# A minibinder against bacterial ribose 5-phosphate isomerase B

This site on bacterial ribose 5-phosphate isomerase B posed a problem of mixed chemistry. Helices, strands and loops placed charged side chains and exposed backbone beside aromatic rings and small nonpolar patches. A binder had to cover the greasy parts without stranding polar groups away from water.

Target sequence: MAREIALARKILIEETPAKAGQSAPAPATGKVVALGADHGGYELKEMLKTFLTELGYEVLDVGTHSKEAVDYPDFAYAVAQHVAGGAAFRGIIIDGAGIGSCMVANKVPGIRAAMCYDQMSAVNSRAHNDANVLTLGAGLLGPNLAKQIVKTWLSTNFEGGRHQPRIDKMMAIEARYLKK

Starting binder, 94 residues: QTPAEKFPNYSPEEQQEAAARQARSDRKGRLFSKIAFKFIGNIALFGRIGRLVVRFDNADLDELEDLLDDLLDRGASGDEIFRRVMRRFAARHQ

Co-folded model of the target and the binder:
């Protein structure tokens, strides 16, 4: 295993060096990320949009599109709709603390939204909770930490196993109340 | 902010392509924001529009914007918006 990996790396090293002074964008993932924010998250949303593009995602930016005051539920709902409807495989929503948008997204059937504030919450929300929407607090996170959280969150797989029955119980609670 | 400022590590061709994709994405997002609340309780129809539109080029988006502006001015329901969008674009993008 380790020898086979080392041989593969040796072959790649011996090919051609990367062109000096040039970098290429990450290969396209073929995946759509829905992205939204209120006015308090607008600047962070714009930075994350560029970062997501660099990571190879197609970004569907639902707004807001300026710093003018808006109501965060409108943008959280639009993101959640795209994820629940299948147009986006993941959604990311930014507001001041990330809390209100998380509450809104979780009212949309099929959504498991998680507010994340560090690498551990990002990993746990994906690996254990199978979250499909991420929320971030622009008033709580600097841009570099937010980028790290987003990259980790999008690249962490759900672990399944013993976590699956707990997700099933969570979704059963939702199903119980949808018809009432 | 210019494409070179947004993507300083990209080649000029890559910068222009990335900026164009981002601008189309922004357009799509604005159009969806206008209609999102027309689809309360109808995630499936909103999702079908979304899956169709995510691949639109600028010519398709010009047509879509004109159609949506007309429908919204007339107070069209989410169901009518869905039917009109599918009628105009679905065969083109099968």
């Amino acid at each position: 295993m380790a020898r086979e990996i080392a041989l593969a790396r040796k072959i790649l090293i011996e090919e051609t060096p990367a062109k000096a002074g040039q970098s290429a964008p990450a290969p396209a993932t073929g995946k759509v990320v829905a992205l939204g924010a209120d006015h308090g998250g607008y600047e962070l949303k714009e930075m994350l949009k560029t970062f997501l593009t660099e990571l190879g995602y197609e970004v569907l930016d639902v707004g807001t599109h300026s710093k003018e005051a808006v109501d965060y539920p409108d943008f959280a709902y639009a993101v959640a709709q795209h994820v629940a409807g299948g147009a986006a495989f993941r959604g990311i929503i930014i507001d001041g603390a990330g809390i209100g948008s998380c509450m809104v997204a979780n009212k949309v059937p099929g959504i498991r939204a998680a507010m994340c504030y560090d690498q551990m919450s990002a990993v746990n929300s994906r690996a254990h909770n199978d979250a499909n929407v991420l929320t971030l607090g622009a008033g709580l996170l600097g841009p570099n930490l937010a980028k790290q959280i987003v990259k980790t969150w999008l690249s962490t797989n759900f672990e399944g196993g013993r976590h699956q029955p707990r997700i099933d119980k969570m979704m059963a609670i939702e199903a119980r109340y949808l018809k009432k | 902010q210019t494409p070179a400022e947004k993507f300083p590590n990209y080649s000029p061709e890559e910068q222009q392509e990335a900026a164009a994709r981002q601008a189309r994405s922004d357009r799509k997002g604005r159009l969806f924001s206008k209609i999102a609340f027309k689809f309360i309780g109808n995630i499936a129809l909103f999702g079908r529009i979304g899956r169709l539109v995510v691949r639109f080029d600028n010519a398709d988006l010009d047509e879509l914007e004109d159609l949506l502006d007309d429908l919204l001015d007339r107070g069209a329901s989410g169901d009518e918006i869905f039917r009109r969008v599918m009628r105009r674009f679905a065969a083109r993008h099968q």

Every structure described here, and every gain, loss or tie, was a computational estimate and not a measurement. A script chose the substitutions, and each design was built on and compared with the incumbent, the best design up to that point.

## Helix 1 and the start of helix 2

When p.Lys28Glu was applied to the starting binder, predicted binding weakened sharply. The binder's Lys28, in helix 1, had only grazed target Glu58 and Leu60, and with glutamate there the complex could not be modelled reliably. Placing a negative charge near Glu58 may have caused repulsion. The starting binder remained the incumbent.

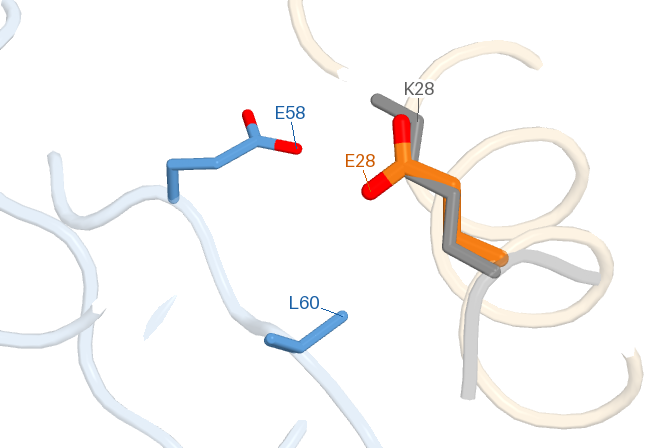
The p.Lys28Glu variant laid onto the earlier pose near target Glu58 and Leu60, with the old side chain gray, the new one orange and target residues blue. Only one of the repeated predictions is pictured each time, with dashes for its possible hydrogen bonds; the text follows the consensus of the predictions, so the two can differ.

According to the structural model, p.Ile43Met greatly decreased binding, and it was discarded. The binder's Ile43, in helix 2, had rested against target Ala84 and Pro109, whereas the variant had no dependable placement. Methionine is also nonpolar, but longer and more flexible, so this patch may have favored isoleucine's compact, branched shape.

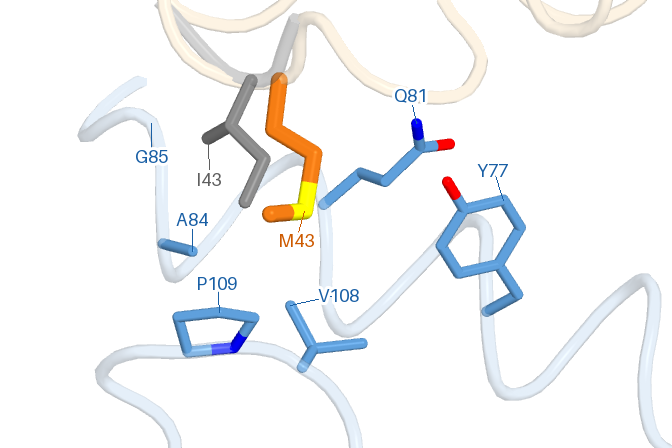
The p.Ile43Met substitution with target Tyr77, Gln81, Ala84, Gly85, Val108 and Pro109.

Predicted binding after p.Asp26Thr and p.Ala36Asn, both in helix 1, was much improved. The binder's Asp26 had formed a salt bridge with target Lys49 but lay close to the like charge of target Asp61. Neutral threonine hydrogen-bonded to Lys49 and leaned on target His65, plausibly keeping a polar link while removing the repulsion. The binder's Asn36 retained alanine's backbone hydrogen bond to target Gln81 and added one through its side-chain amide.

Elsewhere, binder Ser33 lost its hydrogen bond to the backbone of target Val62, and binder Ile40 left target Tyr77. The gain could not be assigned to either substitution alone, and both passed into the new incumbent.

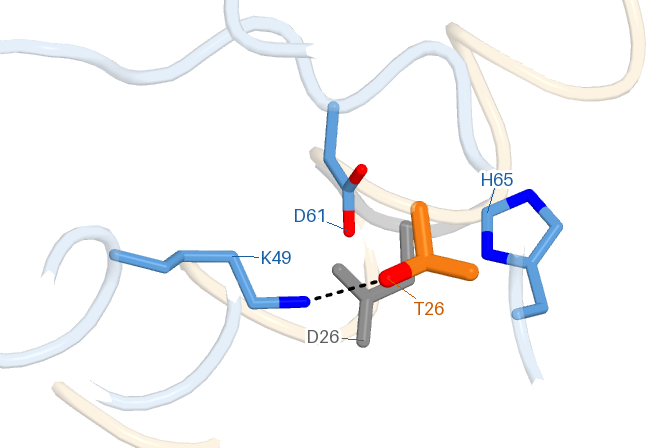
The p.Asp26Thr substitution with target Lys49, Asp61 and His65.

## The N-terminal loop and contacts along the helices

According to the prediction, the variant with p.Phe7Ala and p.Asn36Gln bound far worse than the incumbent, and it was dropped. The ring of Phe7, in the binder's N-terminal loop, had covered Thr50, Thr53 and Glu54 on a target helix, while alanine made no lasting contact. Binder Gln36, longer than asparagine by a methylene, kept only the backbone hydrogen bond to target Gln81. Binder Glu14 and Ile43 also lost touch with target Pro25 and Pro109, respectively. Either substitution could have contributed.

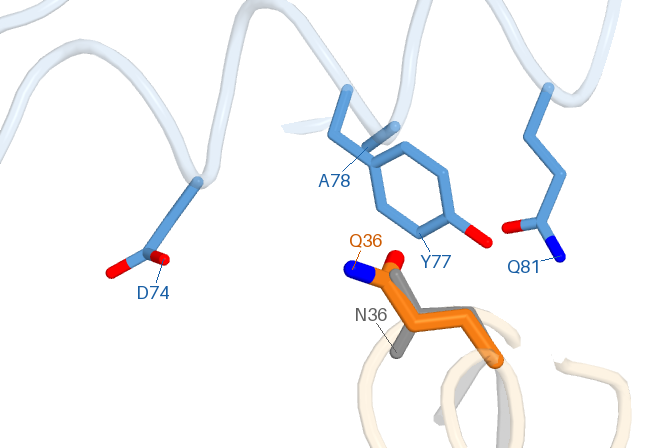
The p.Asn36Gln substitution, with the old binder laid onto the new pose, beside target Asp74, Tyr77, Ala78 and Gln81.

Set against the incumbent, the p.Arg55Leu variant was expected to bind much more weakly, and it was not retained. The binder's Arg55, in helix 2, had no persistent target partner, yet the leucine variant could not be placed with confidence. The contacts did not explain this result.

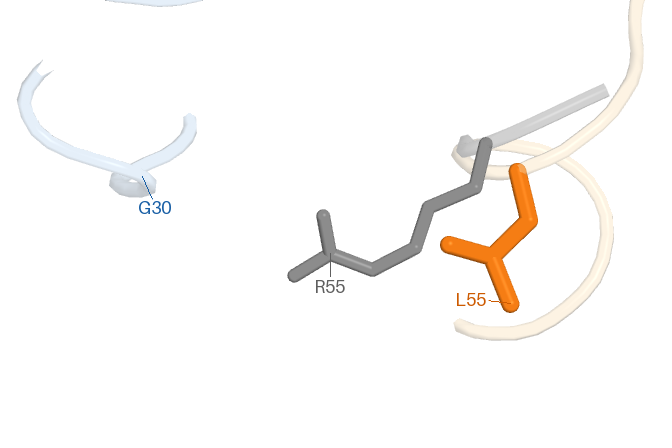
The p.Arg55Leu variant laid onto the earlier pose near target Gly30.

For the variant combining p.Phe7Tyr, p.Gln22Arg and p.Phe32Trp, the modelled interface bound far worse, and the incumbent stood. Binder Phe7 had lain on the target helix, binder Gln22 against target Lys49, and binder Phe32 against target Leu60 and His82. No trustworthy pose remained to inspect. Arginine may have been repelled by Lys49, or the added hydroxyl or larger indole may have fitted poorly, but these possibilities could not be separated.

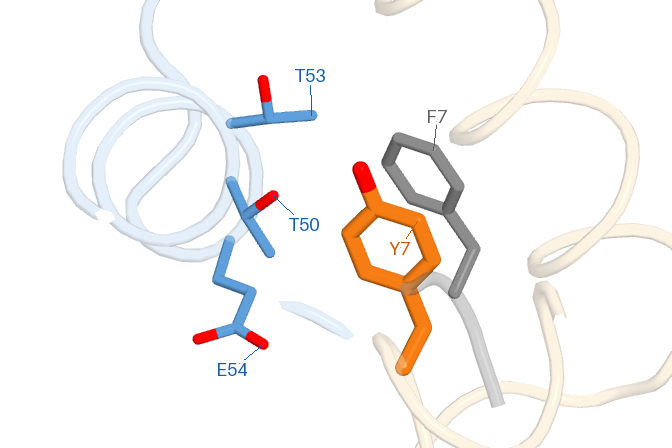
The p.Phe7Tyr substitution with target Thr50, Thr53 and Glu54.

When p.Tyr10Phe and p.Asn36Val were applied, predicted binding weakened, and neither was kept. In the binder's loop, Phe10 preserved tyrosine's contact with target Pro25 and also reached target Glu54. Binder Val36 settled against target Tyr77 and Ala78 but had none of asparagine's hydrogen bonding to target Gln81. Binder Phe37 and Ile40 regained target Asp74 and Tyr77, respectively. The extra packing may not have repaid the lost polar links, although the missing tyrosine hydroxyl could also have mattered.

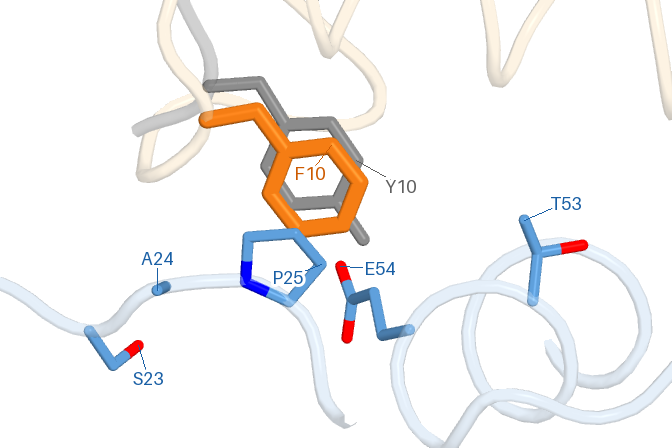
The p.Tyr10Phe substitution with target Ser23, Ala24, Pro25, Thr53 and Glu54.

According to the structural model, p.Lys6Asn, p.Phe32Trp and p.Phe46Asn together greatly decreased binding, and they were discarded. Binder Lys6 had only skimmed target Thr50 and Glu54. Binder Phe32 and Phe46 had both met target His82, with Phe46 also lying against target Gln81 from helix 2. The variant's placement was uncertain. Enlarging one ring and replacing its partner with a small amide may have spoiled the fit around His82, but no substitution was isolated.

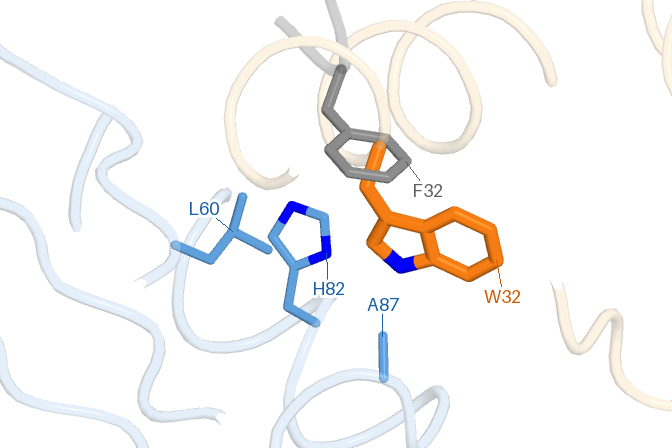
The p.Phe32Trp substitution, with the variant laid onto the earlier pose, beside target Leu60, His82 and Ala87.

## Helix 2 and the target's exposed backbone

Predicted binding after p.Arg30His and p.Arg51Leu was reduced, so the incumbent stayed. Binder Arg30, in helix 1, had lain along target His65, which the shorter histidine scarcely reached. Binder Arg51, in helix 2, had hydrogen-bonded to the backbone of target Gly85 while resting on target Gly86 and Ala87. Leucine kept that packing but had no side-chain donor. Binder Asn36 also lost its side-chain bond to target Gln81. The arginines' reach and hydrogen bonding probably helped, in unknown shares.

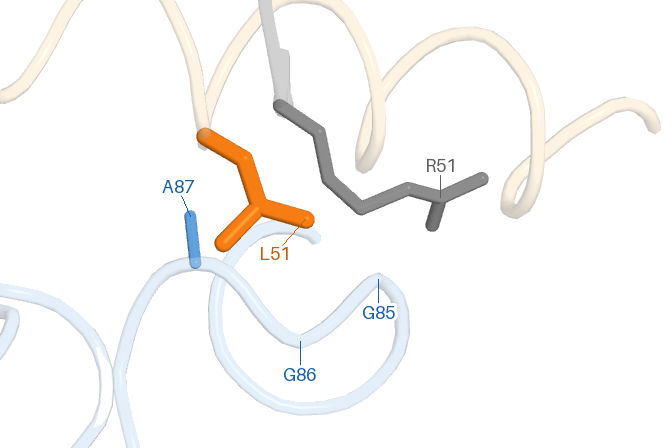
The p.Arg51Leu substitution with target Gly85, Gly86 and Ala87.

According to the prediction, the p.Gly50Ser variant bound better than the incumbent and replaced it. The binder's Gly50, in helix 2, had made only glancing contact with target Ala87, whereas serine hydrogen-bonded to target His82. Binder Phe37 also regained target Asp74, and binder Ile40 returned to target Tyr77. A small hydroxyl seemed well suited to reaching the imidazole without crowding it, and replacing flexible glycine may also have steadied the helix.

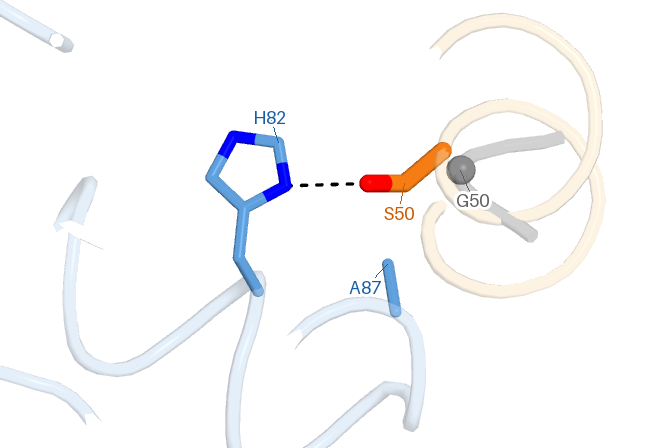
The p.Gly50Ser substitution with target His82 and Ala87.

Set against this incumbent, the p.Ser25Tyr variant was expected to bind much more weakly, and it was dropped. Binder Ser25, in helix 1, had hydrogen-bonded to the backbone of Val59 and Asp61 on a target strand. Tyrosine instead pressed against target Val32, Glu58, Val59 and Leu60, and the binder shifted. Binder Thr26 left target His65, and binder Asn36 lost its side-chain bond to target Gln81. The ring was probably too bulky for a position where a short hydroxyl had met the strand edge.

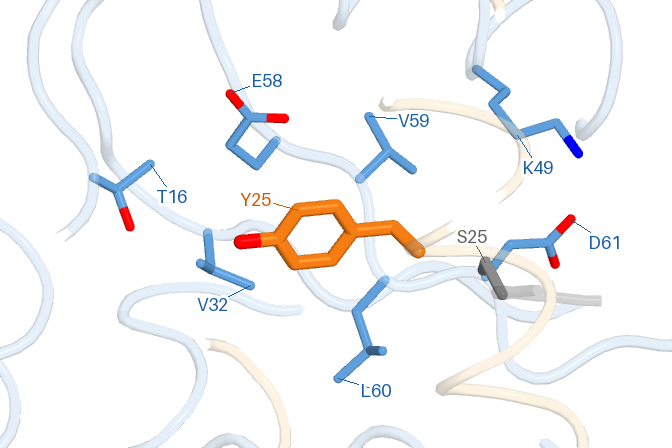
The p.Ser25Tyr substitution with target Val32, Glu58, Val59, Leu60 and Asp61.

For the variant with p.Ile43Tyr and p.Arg51His, the modelled interface bound far worse, and neither substitution was kept. Binder Tyr43 still met target Ala84 and Pro109, but binder His51 lacked arginine's bond to target Gly85 and only brushed Gly86 and Ala87. Binder Asn36 again lost its side-chain bond to target Gln81. New contacts from binder Gln22 to target Thr53 and from binder Val54 to target Val32 apparently did not compensate. Poor reach at position 51 or excess bulk at 43 could each have been responsible.

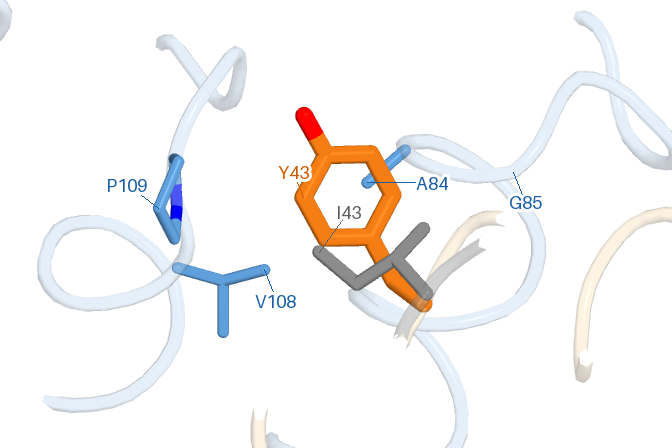
The p.Ile43Tyr substitution with target Ala84, Gly85, Val108 and Pro109.

## Helix 1 and the loop before it

When p.Arg21Lys was applied, predicted binding stayed about the same, and the incumbent was retained. The binder's Arg21, in helix 1, had formed a salt bridge with target Glu58. Lysine kept the charge but found no stable partner, while binder Gln22 gained a hydrogen bond to target Thr53. The bridge may have been worth little, as is common for ion pairs exposed to water, or the new bond may have offset its loss.

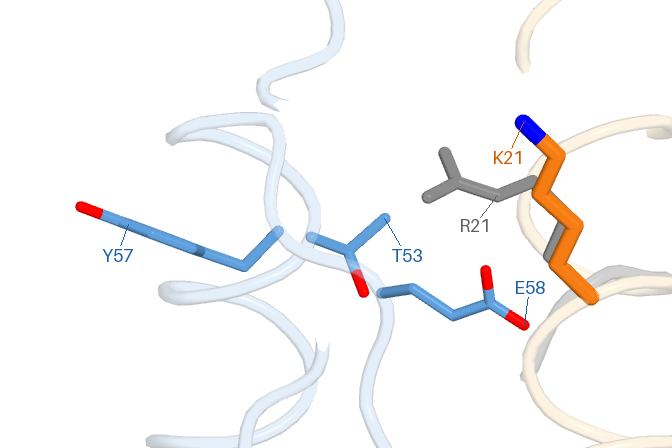
The p.Arg21Lys substitution with target Thr53, Tyr57 and Glu58.

According to the structural model, p.Phe7Leu greatly decreased binding, and it was discarded. Leucine did not maintain the binder ring's contacts with target Thr50, Thr53 and Glu54. Farther away, binder Gln22 left target Lys49, and binder Phe37 left target Asp74 and Tyr77. This isolated substitution suggested that nonpolar character was not enough at position 7, and that the flat phenyl ring helped seat the rest of the binder.

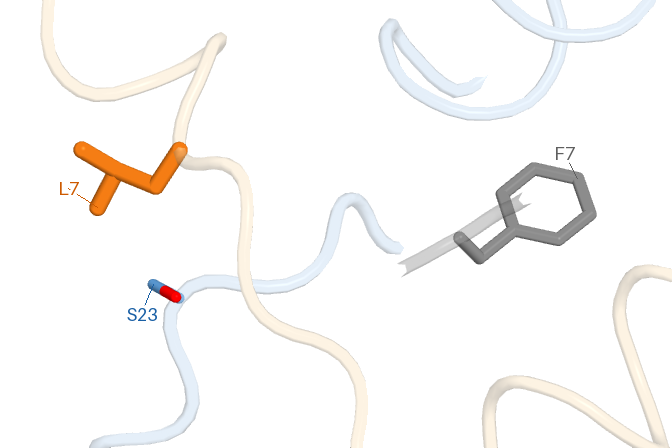
The p.Phe7Leu substitution, with the old binder laid onto the new pose, near target Ser23.

Predicted binding after p.Ser11Thr, p.Phe37Tyr and p.Asp73Ala was improved, and all were carried into a new incumbent. Binder Phe37, in helix 1, had rested against target Asp74 and Tyr77. Tyrosine kept the contact with Tyr77 and hydrogen-bonded to Asp74, giving that carboxylate a polar partner. Binder positions 11, in the loop, and 73, in helix 3, had no sustained target contact before or after. The new hydroxyl was the most direct explanation, but indirect effects of the other substitutions could not be excluded.

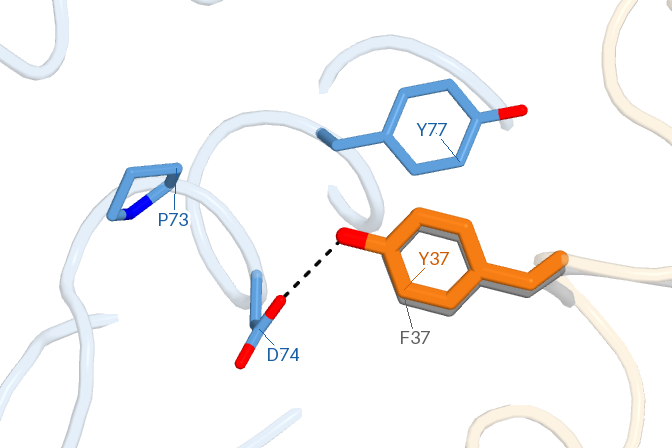
The p.Phe37Tyr substitution with target Pro73, Asp74 and Tyr77.

According to the prediction, p.Arg21Lys on this new background bound about as well as the incumbent, which kept its place. The salt bridge to target Glu58 disappeared again, and binder Asn36 lost some packing against target Gln81. No replacement bond appeared this time, supporting the inference that the bridge contributed little.

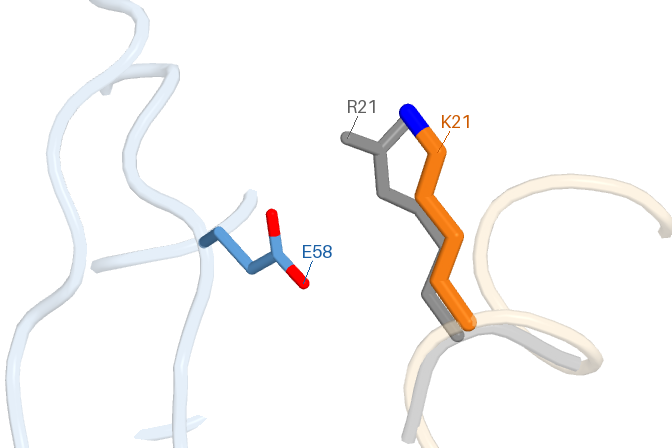
The p.Arg21Lys substitution with target Glu58.

Set against the incumbent, the variant with p.Phe7Leu and p.Thr26His was expected to bind much more weakly, and it was dropped. Binder Leu7 touched only Glu54 on the target helix. Binder His26 lay against target His65 and hydrogen-bonded to it, but lacked threonine's bond to target Lys49. The pose moved, binder Glu14 left target Pro25, and binder Asn36 lost its side-chain bond and packing with target Gln81. Leucine alone had already been costly, so histidine's own effect remained unclear.

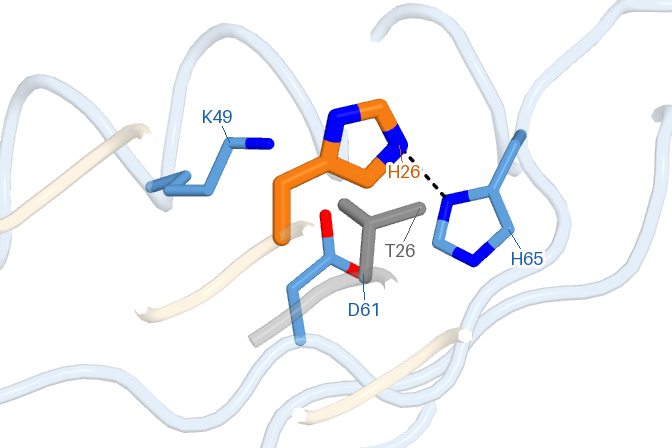
The p.Thr26His substitution with target Lys49, Asp61 and His65.

## The whole interface

The best design carried p.Ser11Thr, p.Asp26Thr, p.Ala36Asn, p.Phe37Tyr, p.Gly50Ser and p.Asp73Ala. It was predicted to bind far better than the starting binder, with a confidently modelled interface.

Final sequence: QTPAEKFPNYTPEEQQEAAARQARSTRKGRLFSKINYKFIGNIALFGRISRLVVRFDNADLDELEDLLDDLLARGASGDEIFRRVMRRFAARHQ

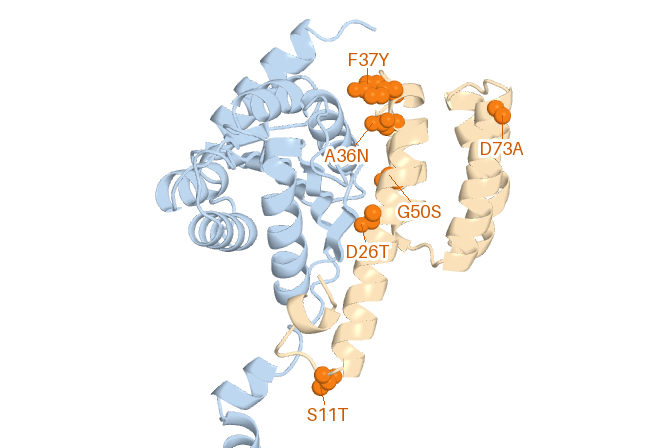
The final complex, with the target pale blue, the binder pale orange and side chains that differ from the start as orange spheres.

The predictions favored a binder with well-fitted nonpolar anchors: Phe7 on the target helix around Thr53, and Ile43 against target Ala84 and Pro109. Binder Phe32 and Phe46 around target His82, and Arg51 at the target's Gly85 loop, also appeared worth preserving, though they were changed only in combinations.

Among these anchors, the predictions favored neutral hydrogen-bonding side chains of the appropriate length: binder Ser25 at the target's strand edge and Ser50 at target His82. With less certain individual credit, they also favored binder Thr26 at target Lys49, Asn36 at target Gln81 and Tyr37 at target Asp74. Binder position 21 tolerated either arginine or lysine.

The predictions disfavored a smaller side chain at binder position 7, bulk at 25, a negative charge at 28, methionine at 43 and leucine at 55, despite that position's lack of steady contact. Extra packing gained at the expense of existing hydrogen bonds was not rewarded.